# Reading a nanobody interface on a streptococcal YhcH/YjgK/YiaL protein

The binder covers a surface of strands and loops on its target, a YhcH/YjgK/YiaL family protein from Streptococcus, where hydrophobic side chains lie among polar and charged ones. The binder is a nanobody with recognition loops CDR1, CDR2 and CDR3. All structures and outcomes here reflect a computer model's picture of the interface, and none is measured.

Target sequence: MIYDHLLNLTHYKDINPNLDLAIDYLLSHDLRNLDIGTYHISPEVILMVQSNQLSESFDHIFEYHKKYLDIHYVIEGHEVIKLGKGDKVEVEEYLGDIGFIKCSEETSFDLRDNYIAFFFPEEAHQPNGMGSLGNYVKKGVLKVLMA

Starting binder: QVQLQESGGGLVQAGGSLRLSCAASERSIRFYPVGWFRQGPGKEREFAAAINVRSGSTYYADSVKGRFTISRDNDKNTVYLQMNSLKPDDTAVYYCAATRNEFNWDELIEDDIDYWGQGTQVTVSS

A model of the two together, with the target as the first chain:
């Protein structure tokens, strides 16, 4: 898991070629003017620009992926995103490169002001938590193929 | 492993209303894009309505806009389709559908559906 400012992302290059491409894209493109939709940066790196409804609770359920790294960047608004930790219990079978898990512990991170969160494969996370700037965010989610 | 079960179908006169329910076996359904498809006599199965899991926005086929309303109750693991001003052309088997494909969040595409209900018959008489 990485949580850092957009301008520090060069520190995380040389981990994976697809991650390098995602970092280079974020550093060279302004996401503020992109419409809601899906953008194929490469066959392995996909940007989804979304308008997401925020919530106070998700029944302590977190998501995780086995093939893709997630990069979460709030373009407009304030989201609380959580890392799931501690004792983990699967909610159902893993399918379609997404799983759902309950976690006994969590750490919260503020997504706003060009701060970005990375969740590697197997890292449990809970996006779209209620922040301080209303019930919706405009955000970019990059999916980076790691496997 | 998610199972979907429709209910609330039946016979109704034109201009009437009907509410379909789709009960899910797992609470995780609240994180899935869900919707309704329908198949009329001698027709291909077609999209009717969907609710976007991320934005909460609703999407409708042109043939049902303004008459049908999709909604979700996460506490009951249930998706609803309120059908008003029913027409004989609305006669169909209605299927609840859900997908685990997070890349297809803007619309519900039949080929991406991972979970189908068994269907419920709606018959609209003149």
């Amino acid at each position: 898991m990485i949580y850092d400012h957009l301008l520090n992302l060069t520190h995380y290059k040389d981990i994976n070629p697809n991650l390098d491409l995602a970092i280079d894209y974020l550093l060279s493109h302004d996401l503020r003017n992109l419409d809601i939709g899906t953008y194929h940066i490469s066959p392995e790196v996909i940007l989804m620009v979304q308008s997401n409804q925020l919530s106070e609770s998700f029944d302590h359920i977190f998501e995780y992926h086995k093939k893709y790294l997630d990069i979460h960047y709030v373009i407009e608004g304030h989201e609380v995103i959580k890392l799931g930790k501690g004792d983990k219990v699967e909610v159902e079978e893993y399918l379609g490169d997404i799983g759902f898990i309950k976690c006994s512990e969590e750490t919260s991170f503020d997504l706003r002001d060009n701060y970005i969160a990375f969740f590697f494969p197997e890292e449990a996370h809970q996006p779209n938590g209620m922040g301080s700037l209303g019930n919706y965010v405009k955000k970019g989610v990059l999916k980076v193929l790691m496997a | 492993q998610v199972q979907l079960q429709e209910s609330g179908g039946g016979l109704v006169q034109a201009g009437g209303s009907l509410r379909l329910s789709c009960a899910a076996s797992e609470r995780s359904i609240r994180f899935y894009p869900v919707g309704w498809f329908r198949q009329g006599p001698g027709k291909e199965r077609e999209f009717a309505a969907a609710i976007n899991v991320r934005s909460g926005s609703t999407y409708y086929a042109d043939s049902v806009k303004g008459r049908f309303t999709i909604s979700r109750d996460n506490d009951k693991n249930t998706v609803y389709l309120q059908m008003n001003s029913l027409k004989p052309d609305d006669t169909a088997v209605y299927y609840c559908a859900a997908t685990r494909n997070e890349f297809n969040w803007d619309e519900l595409i039949e080929d991406d559906i991972d979970y189908w209900g068994q269907g419920t018959q709606v018959t609209v008489s003149s």

Numbering runs sequentially along each chain, with no antibody scheme. Changes are always in the binder, and the residues they contact belong to the target. Each variant is built on and compared with the reference, the best design so far.

## p.Glu26Trp, p.Arg54Ser, p.Trp105Glu, p.Tyr115Val

In CDR1, Glu26 grazes target Val91 and Glu92. In CDR2, Arg54 lies against Gln50 and Asn52. In CDR3, Trp105 covers Ile36 and Gln50, and Tyr115 meets Leu95. How do these changes alter the interaction?

Result: The predicted interaction is greatly diminished, and the model cannot place the binder reliably. Stripping large contacting side chains may remove too much support.

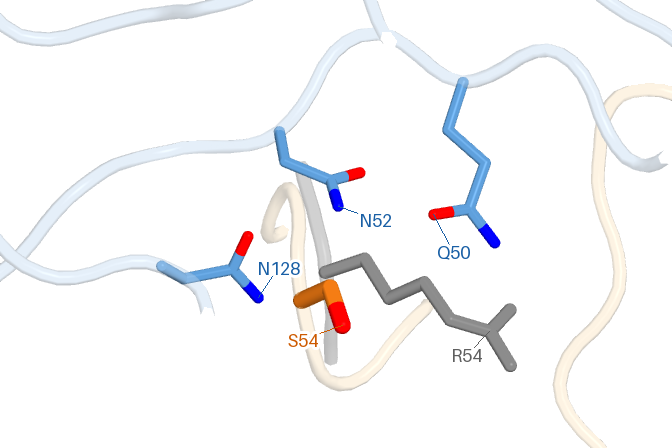
p.Arg54Ser near target Gln50, Asn52 and Asn128, with the old side chain gray, the new one orange and target residues blue. Dashes in these pictures mark polar contacts in a single prediction; the text goes by what most predictions agree on, which may be fewer bonds.

## p.Arg27Lys, p.Arg100Trp, p.Glu102Gln, p.Trp105Leu

Arg27 forms a salt bridge with target Asp59, while CDR3's Arg100 and Glu102 pair with Glu92 and Lys143. Trp105 covers Ile36. True or false: these changes strengthen binding?

Result: False; predicted binding gets much weaker, with no dependable pose. Neutralizing both CDR3 charges is a plausible cause.

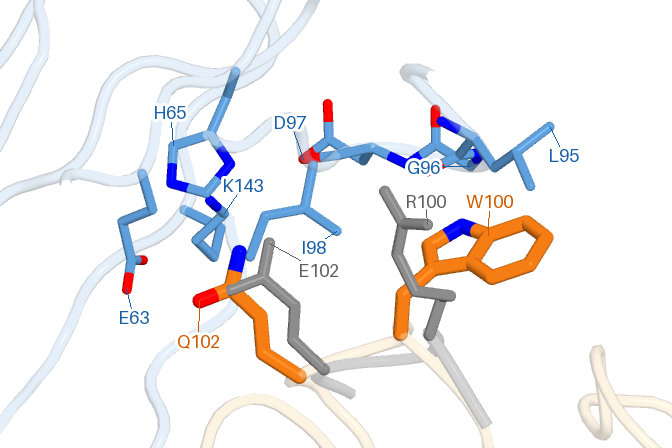
p.Arg100Trp and p.Glu102Gln near target Glu63, His65, Leu95 and Lys143.

## p.Phe31Ser, p.Arg54His, p.Gly56Ser

Phe31 in CDR1 nestles among target Phe58, Ile61 and Phe100. Arg54 meets Gln50 and Asn52, and Gly56 brushes Gln53. Do these changes weaken or strengthen the grip?

Result: They greatly weaken the predicted grip. Ser31 hydrogen-bonds to Glu63, and His54 to Gln50 and Asn52, but these bonds probably cannot replace a ring in a hydrophobic patch.

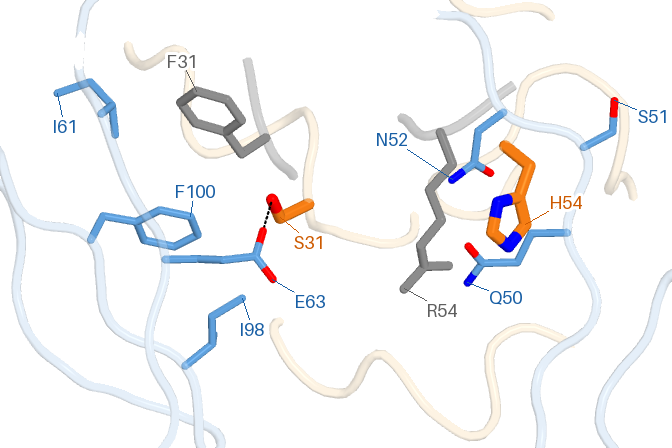
p.Arg54His and p.Phe31Ser near target Gln50, Asn52, Glu63 and Phe100.

## p.Phe31Tyr, p.Pro33Ile, p.Phe103Leu, p.Asp114Asn

Phe31 occupies that patch, and Pro33 has no steady partner. In CDR3, Phe103 touches target Ile46, Tyr68 and Lys143, and Asp114 touches Leu95. What happens to the interaction?

Result: The predicted interaction is enhanced, and this variant becomes the reference. The binder shifts, Tyr31 reaches Glu92 while keeping Ile61 and Phe100, and Leu103 retains Tyr68 and Lys143. Binder Arg54 gains a salt bridge to Asp59 as Arg27 loses one. Tyrosine may suit a partly polar border, though no change is isolated.

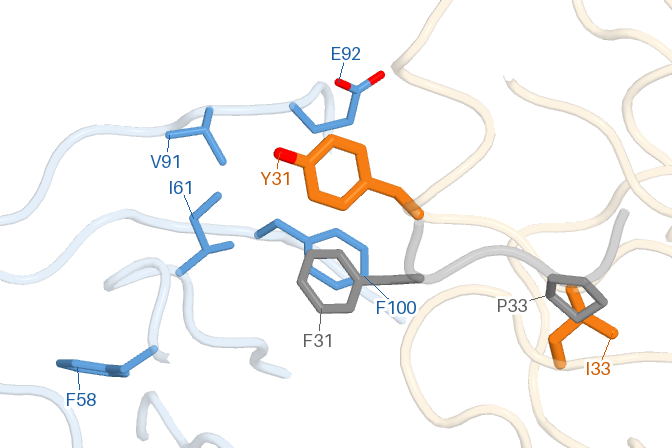
p.Phe31Tyr and p.Pro33Ile near target Phe58, Ile61, Glu92 and Phe100.

## p.Arg30Trp, p.Asn104Gly

Arg30 in CDR1 now lacks a steady contact, while Asn104 in CDR3 hydrogen-bonds to target His40. True or false: these changes strengthen binding?

Result: True, predicted binding improves, and both changes enter the reference. Trp30 settles against Phe58, Ile61 and Phe100, Gly104 skims Thr38 and Met48, and binder Arg54 switches from Asp59 to Glu63. Covering the hydrophobic patch with a broad ring is the likeliest benefit.

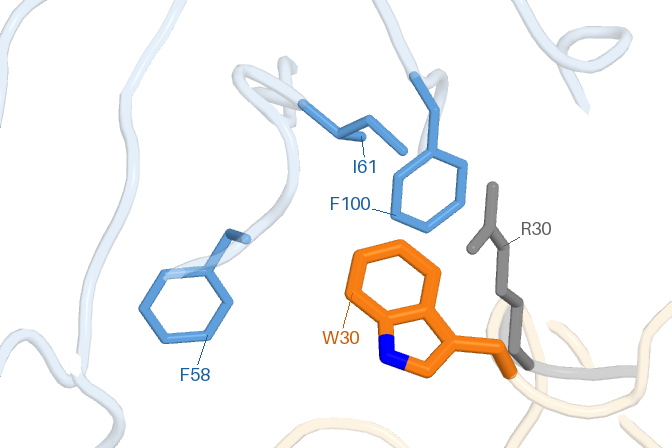
p.Arg30Trp beside target Phe58, Ile61 and Phe100.

## p.Asn52Ile, p.Gly104Asn, p.Asp111Glu

Binder Asn52 in CDR2 and Asp111 in CDR3 have no steady partners, and Gly104 only skims target Thr38 and Met48. Is the grip weakened or strengthened?

Result: The predicted grip is strengthened, making this the reference. Ile52 just reaches Gln50, while Glu111 and the restored Asn104 hold nothing steadily. The benefit may be indirect, since binder Ser57 now rests against Gln50 and Tyr59 against Gly37.

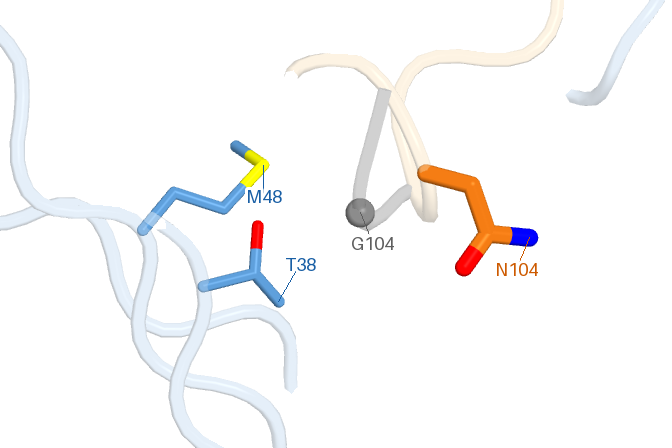
p.Gly104Asn near target Thr38 and Met48.

## p.Tyr31Ile, p.Tyr32Phe

Tyr31 lies against target Glu92 and Phe100, and its CDR1 neighbor Tyr32 grazes Glu92. How do these changes affect the interaction?

Result: The modelled interaction is greatly diminished. Ile31 scarcely reaches Phe100, Phe32 has no steady partner, and the binder shifts, losing CDR2 contacts. The tyrosines may help position the whole binder.

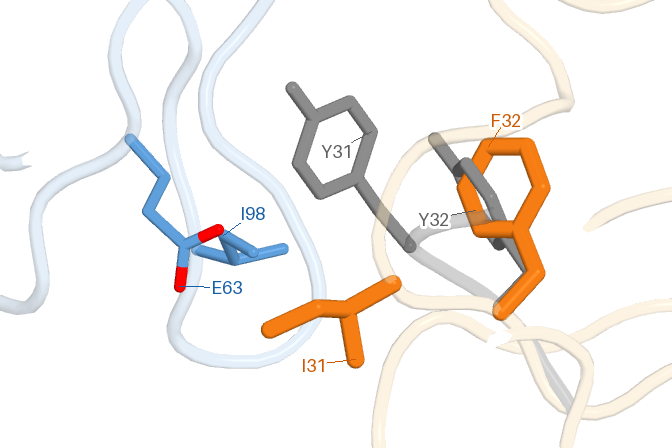
p.Tyr31Ile and p.Tyr32Phe near target Glu63 and Ile98, with the old binder laid onto the new pose.

## p.Arg54Val, p.Ser55Phe, p.Gly56Leu, p.Leu103Arg

Arg54 pairs with target Glu63, Ser55 meets Asn52 and Gln53, and Gly56 brushes Ser51. Leu103 rests against Tyr68 and Lys143. True or false: these changes strengthen binding?

Result: False; predicted binding is far weaker. Phe55 spreads across Phe58, Ile61 and Phe100 in a shifted pose, and Arg103 hydrogen-bonds to Tyr68. However, the Glu63 bridge disappears and binder Trp30 loses Ile61 and Phe100, suggesting that the rings compete for one patch.

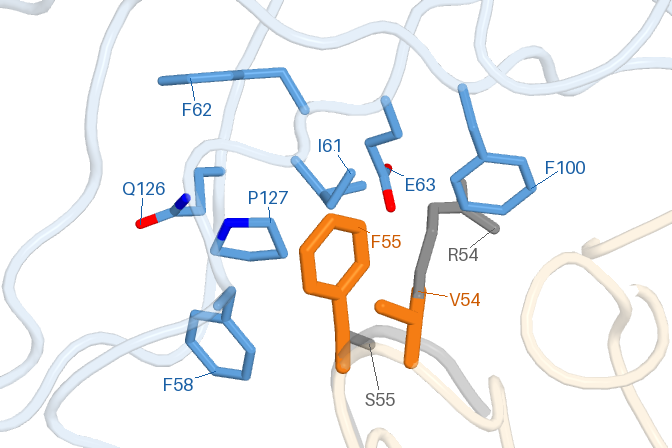
p.Ser55Phe and p.Arg54Val near target Phe58, Ile61, Glu63 and Phe100, with the old binder laid onto the new pose.

## p.Tyr31Phe, p.Glu102Leu, p.Leu103Phe, p.Asn114Asp

Tyr31 touches target Glu92 and Phe100, Leu103 touches Tyr68 and Lys143, and Asn114 grazes Leu95. Glu102 pairs with Lys143 but sits near the like charge of Glu63. Does the grip loosen or tighten?

Result: It is predicted to loosen greatly. Phe31 adds Ile61 and Val91, and Phe103 adds Ile46, but Leu102 only brushes Met48 and Ile98. Losing the salt bridge may outweigh any relief from repulsion.

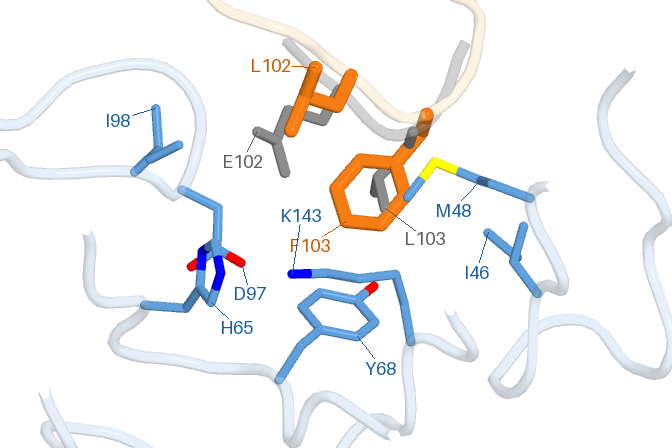
p.Leu103Phe and p.Glu102Leu near target Ile46, Met48, Tyr68 and Lys143.

## p.Arg27Trp, p.Gly56Arg, p.Ser57Lys, p.Thr58Asn

Arg27 now pairs with target Glu92. In CDR2, Ser57 hydrogen-bonds to Asn52 and the Ser51 backbone, while Gly56 and Thr58 graze Ser51 and Ile36. How does the interaction respond?

Result: The computed interaction is greatly diminished. Of the new residues, only Lys57 holds a steady contact, with Asn52. The lost salt bridge and a bulkier CDR2 may both contribute.

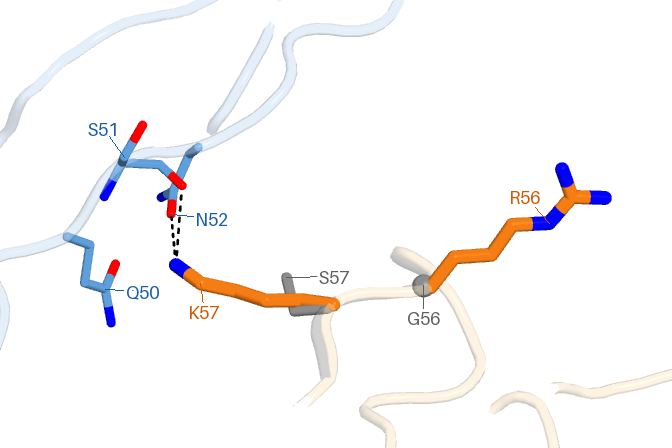
p.Ser57Lys and p.Gly56Arg near target Gln50, Ser51 and Asn52, with the old binder laid onto the new pose.

## p.Ser57Ala, p.Tyr59Leu

Ser57 bonds to target Ser51 and Asn52, and Tyr59 in CDR2 covers Ile36 and Gly37. True or false: these changes strengthen binding?

Result: False; predicted binding gets weaker. Ala57 keeps Gln50 but lacks a hydroxyl for hydrogen bonding, and Leu59 has no steady contact. Either loss could matter, as could the accompanying break between binder Glu102 and Lys143.

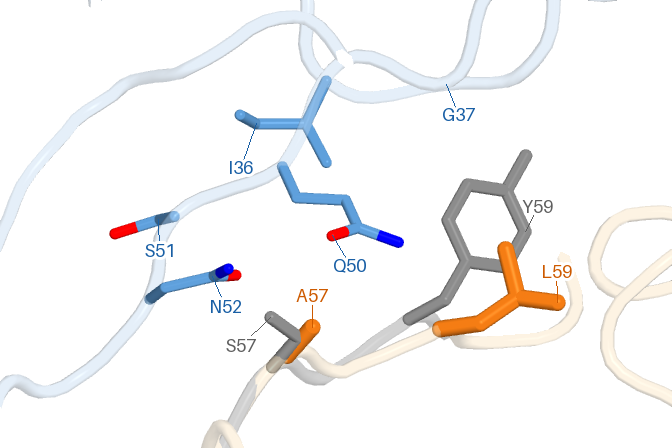
p.Ser57Ala and p.Tyr59Leu near target Ile36, Gly37, Gln50 and Asn52.

## p.Tyr31Arg, p.Tyr59His

Tyr31 rests against target Glu92 and Phe100, and Tyr59 against Ile36 and Gly37. Do these changes weaken or strengthen the grip?

Result: They weaken the predicted grip, although Arg31 forms a salt bridge with Glu92 and His59 bonds to the Ile36 backbone. His59 misses Gly37, and binder Trp105 loses its bond to Thr38. The tyrosines' shape may matter more than added polar links.

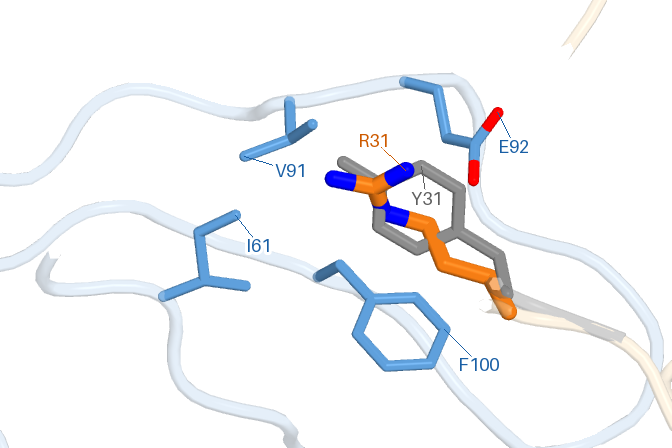
p.Tyr31Arg near target Ile61, Val91, Glu92 and Phe100.

## p.Tyr31Trp, p.Glu102Ala, p.Leu103Ser

Tyr31 meets target Glu92 and Phe100, Glu102 pairs with Lys143, and Leu103 leans against Tyr68 and Lys143. What becomes of the interaction?

Result: The predicted interaction is greatly diminished. In a shifted pose, Ala102 and Ser103 lie by the loop around Asp97, and Trp31 gains Ile61 as binder Trp30 loses it. Shrinking the CDR3 pair probably releases an anchor.

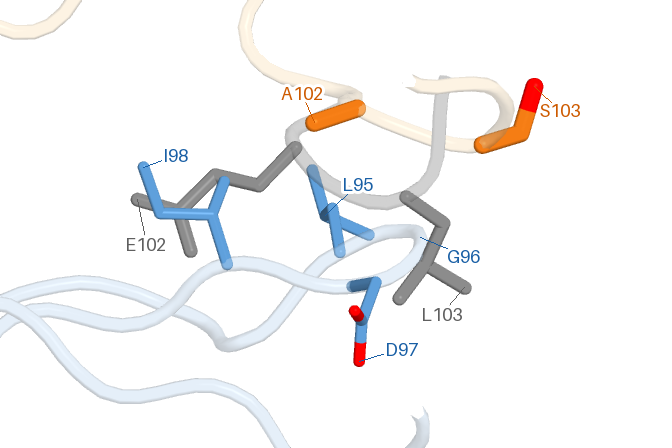
p.Glu102Ala and p.Leu103Ser near target Leu95, Gly96, Asp97 and Ile98, with the old binder laid onto the new pose.

## p.Arg27Lys, p.Tyr31Phe, p.Ser57Leu

Arg27 and Tyr31 both contact target Glu92, while Ser57 bonds to Ser51 and Asn52. True or false: these changes strengthen binding?

Result: False; modelled binding is much weaker. Lys27 pairs with Glu92 and Glu93, and Phe31 touches more surface. Leu57 loses the hydrogen bonds, however, and binder Tyr59 leaves Ile36 and Gly37, which points to a disturbed CDR2.

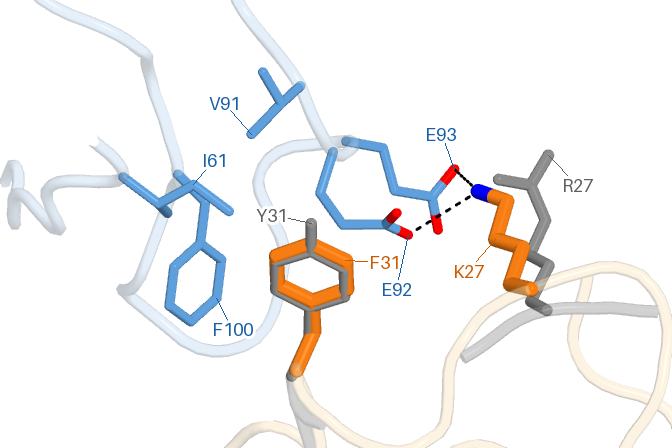
p.Tyr31Phe and p.Arg27Lys near target Ile61, Glu92, Glu93 and Phe100.

## p.Tyr32His, p.Ser57Asn, p.Asn101Leu, p.Asp106Leu

Tyr32 grazes target Glu92, and Ser57 bonds to Ser51 and Asn52. In CDR3, Asn101 brushes Gly96, while Asp106 hydrogen-bonds to the side chain and backbone of Thr38. Is the grip weaker or stronger?

Result: The predicted grip is far weaker, and no trustworthy pose emerges. Leucine cannot reproduce the aspartate's hydrogen bonds, which is one possible cause.

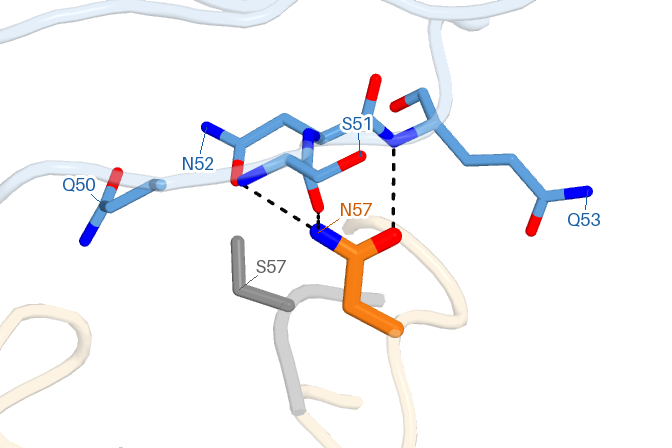
p.Ser57Asn near target Gln50, Ser51, Asn52 and Gln53.

## p.Arg54Met, p.Gly56Pro, p.Thr58Tyr, p.Asp106Asn

Arg54 pairs with target Glu63, Gly56 and Thr58 graze Ser51 and Ile36, and Asp106 holds Thr38. How do these changes alter the interaction?

Result: The computed interaction is greatly diminished. Met54 touches Phe58 and Phe100 but forms no salt bridge, Pro56 meets Gln53, and Asn106 loses the backbone bond to Thr38. Binder Trp30 also loses Ile61 and Phe100, so the cost is probably shared.

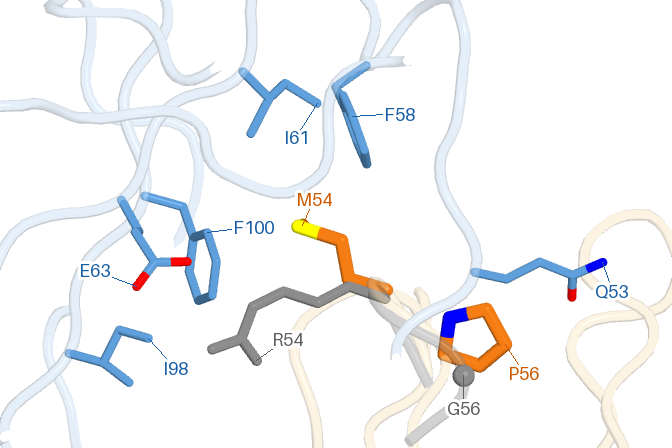
p.Arg54Met and p.Gly56Pro near target Gln53, Phe58, Glu63 and Phe100.

## p.Tyr59His, p.Glu102Leu

Tyr59 covers target Ile36 and Gly37, and Glu102 pairs with Lys143. True or false: these changes strengthen binding?

Result: False; predicted binding falls sharply. His59 only grazes Ile36, and Leu102 skims Met48 and Ile98. The earlier His59 variant keeps Glu102 and suffers less, hinting that the salt bridge matters, although that variant also differs at position 31.

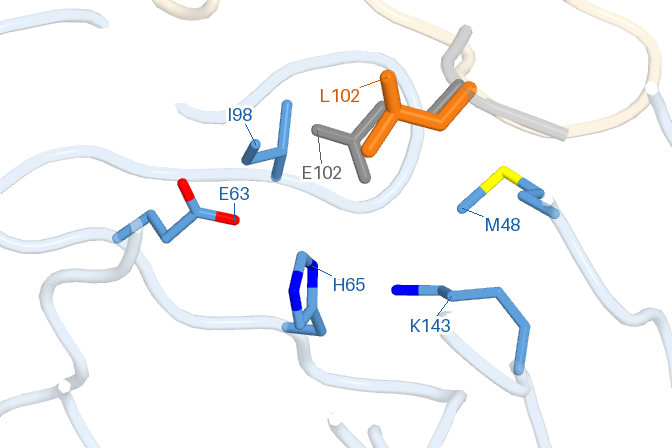
p.Glu102Leu near target Met48, Glu63, Ile98 and Lys143.

## p.Tyr31Asn, p.Gly56Phe

Tyr31 lies against target Glu92 and Phe100, and Gly56 brushes Ser51. Do these changes weaken or strengthen the grip?

Result: They weaken the predicted grip. Asn31 hydrogen-bonds to Glu92 and Phe56 meets Gln53, but binder Arg27 loses its salt bridge and Ser57 its bond to Ser51. The new contacts seem to come at their neighbors' expense.

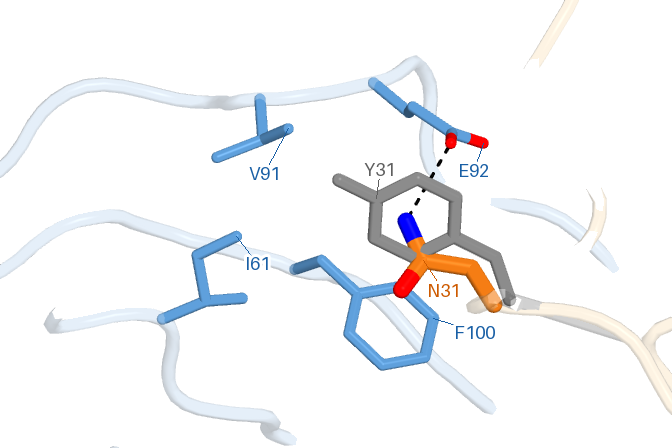
p.Tyr31Asn near target Ile61, Val91, Glu92 and Phe100.

## The final design

The best design is the reference established by p.Asn52Ile, p.Gly104Asn and p.Asp111Glu. Relative to the start, it carries p.Arg30Trp, p.Phe31Tyr, p.Pro33Ile, p.Asn52Ile, p.Phe103Leu, p.Asp111Glu and p.Asp114Asn. Its predicted binding is far better, and its interface is modelled with confidence.

Final sequence: QVQLQESGGGLVQAGGSLRLSCAASERSIWYYIVGWFRQGPGKEREFAAAIIVRSGSTYYADSVKGRFTISRDNDKNTVYLQMNSLKPDDTAVYYCAATRNELNWDELIEEDINYWGQGTQVTVSS

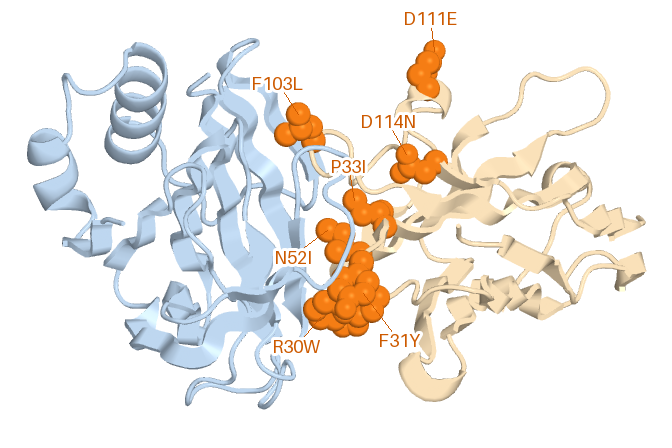
The whole final complex, with the target pale blue, the binder pale orange and side chains that differ from the start as orange spheres.

## What does this target want from a binder?

The predictions favor aromatic cover for target Phe58, Ile61 and Phe100, supplied by binder Trp30, with Tyr31 at the border with Glu92. Binder Tyr59 and Trp105 cover the region around target Ile36, and Leu103 offers a hydrophobic side chain to Tyr68 and Lys143.

They also favor matched charges: binder Arg27 and Arg100 for target Glu92, Arg54 for Glu63, and Glu102 for Lys143. Small residues at binder positions 55 to 57 suit the strand from target Gln50 to Gln53, and binder Asp106 supplies hydrogen bonds to Thr38.

Because changes come in groups, each preference is an inference. The predictions disfavor removing those charges, replacing Tyr31 or Tyr59, enlarging the CDR2 tip, and adding contacts that push Trp30 off its patch.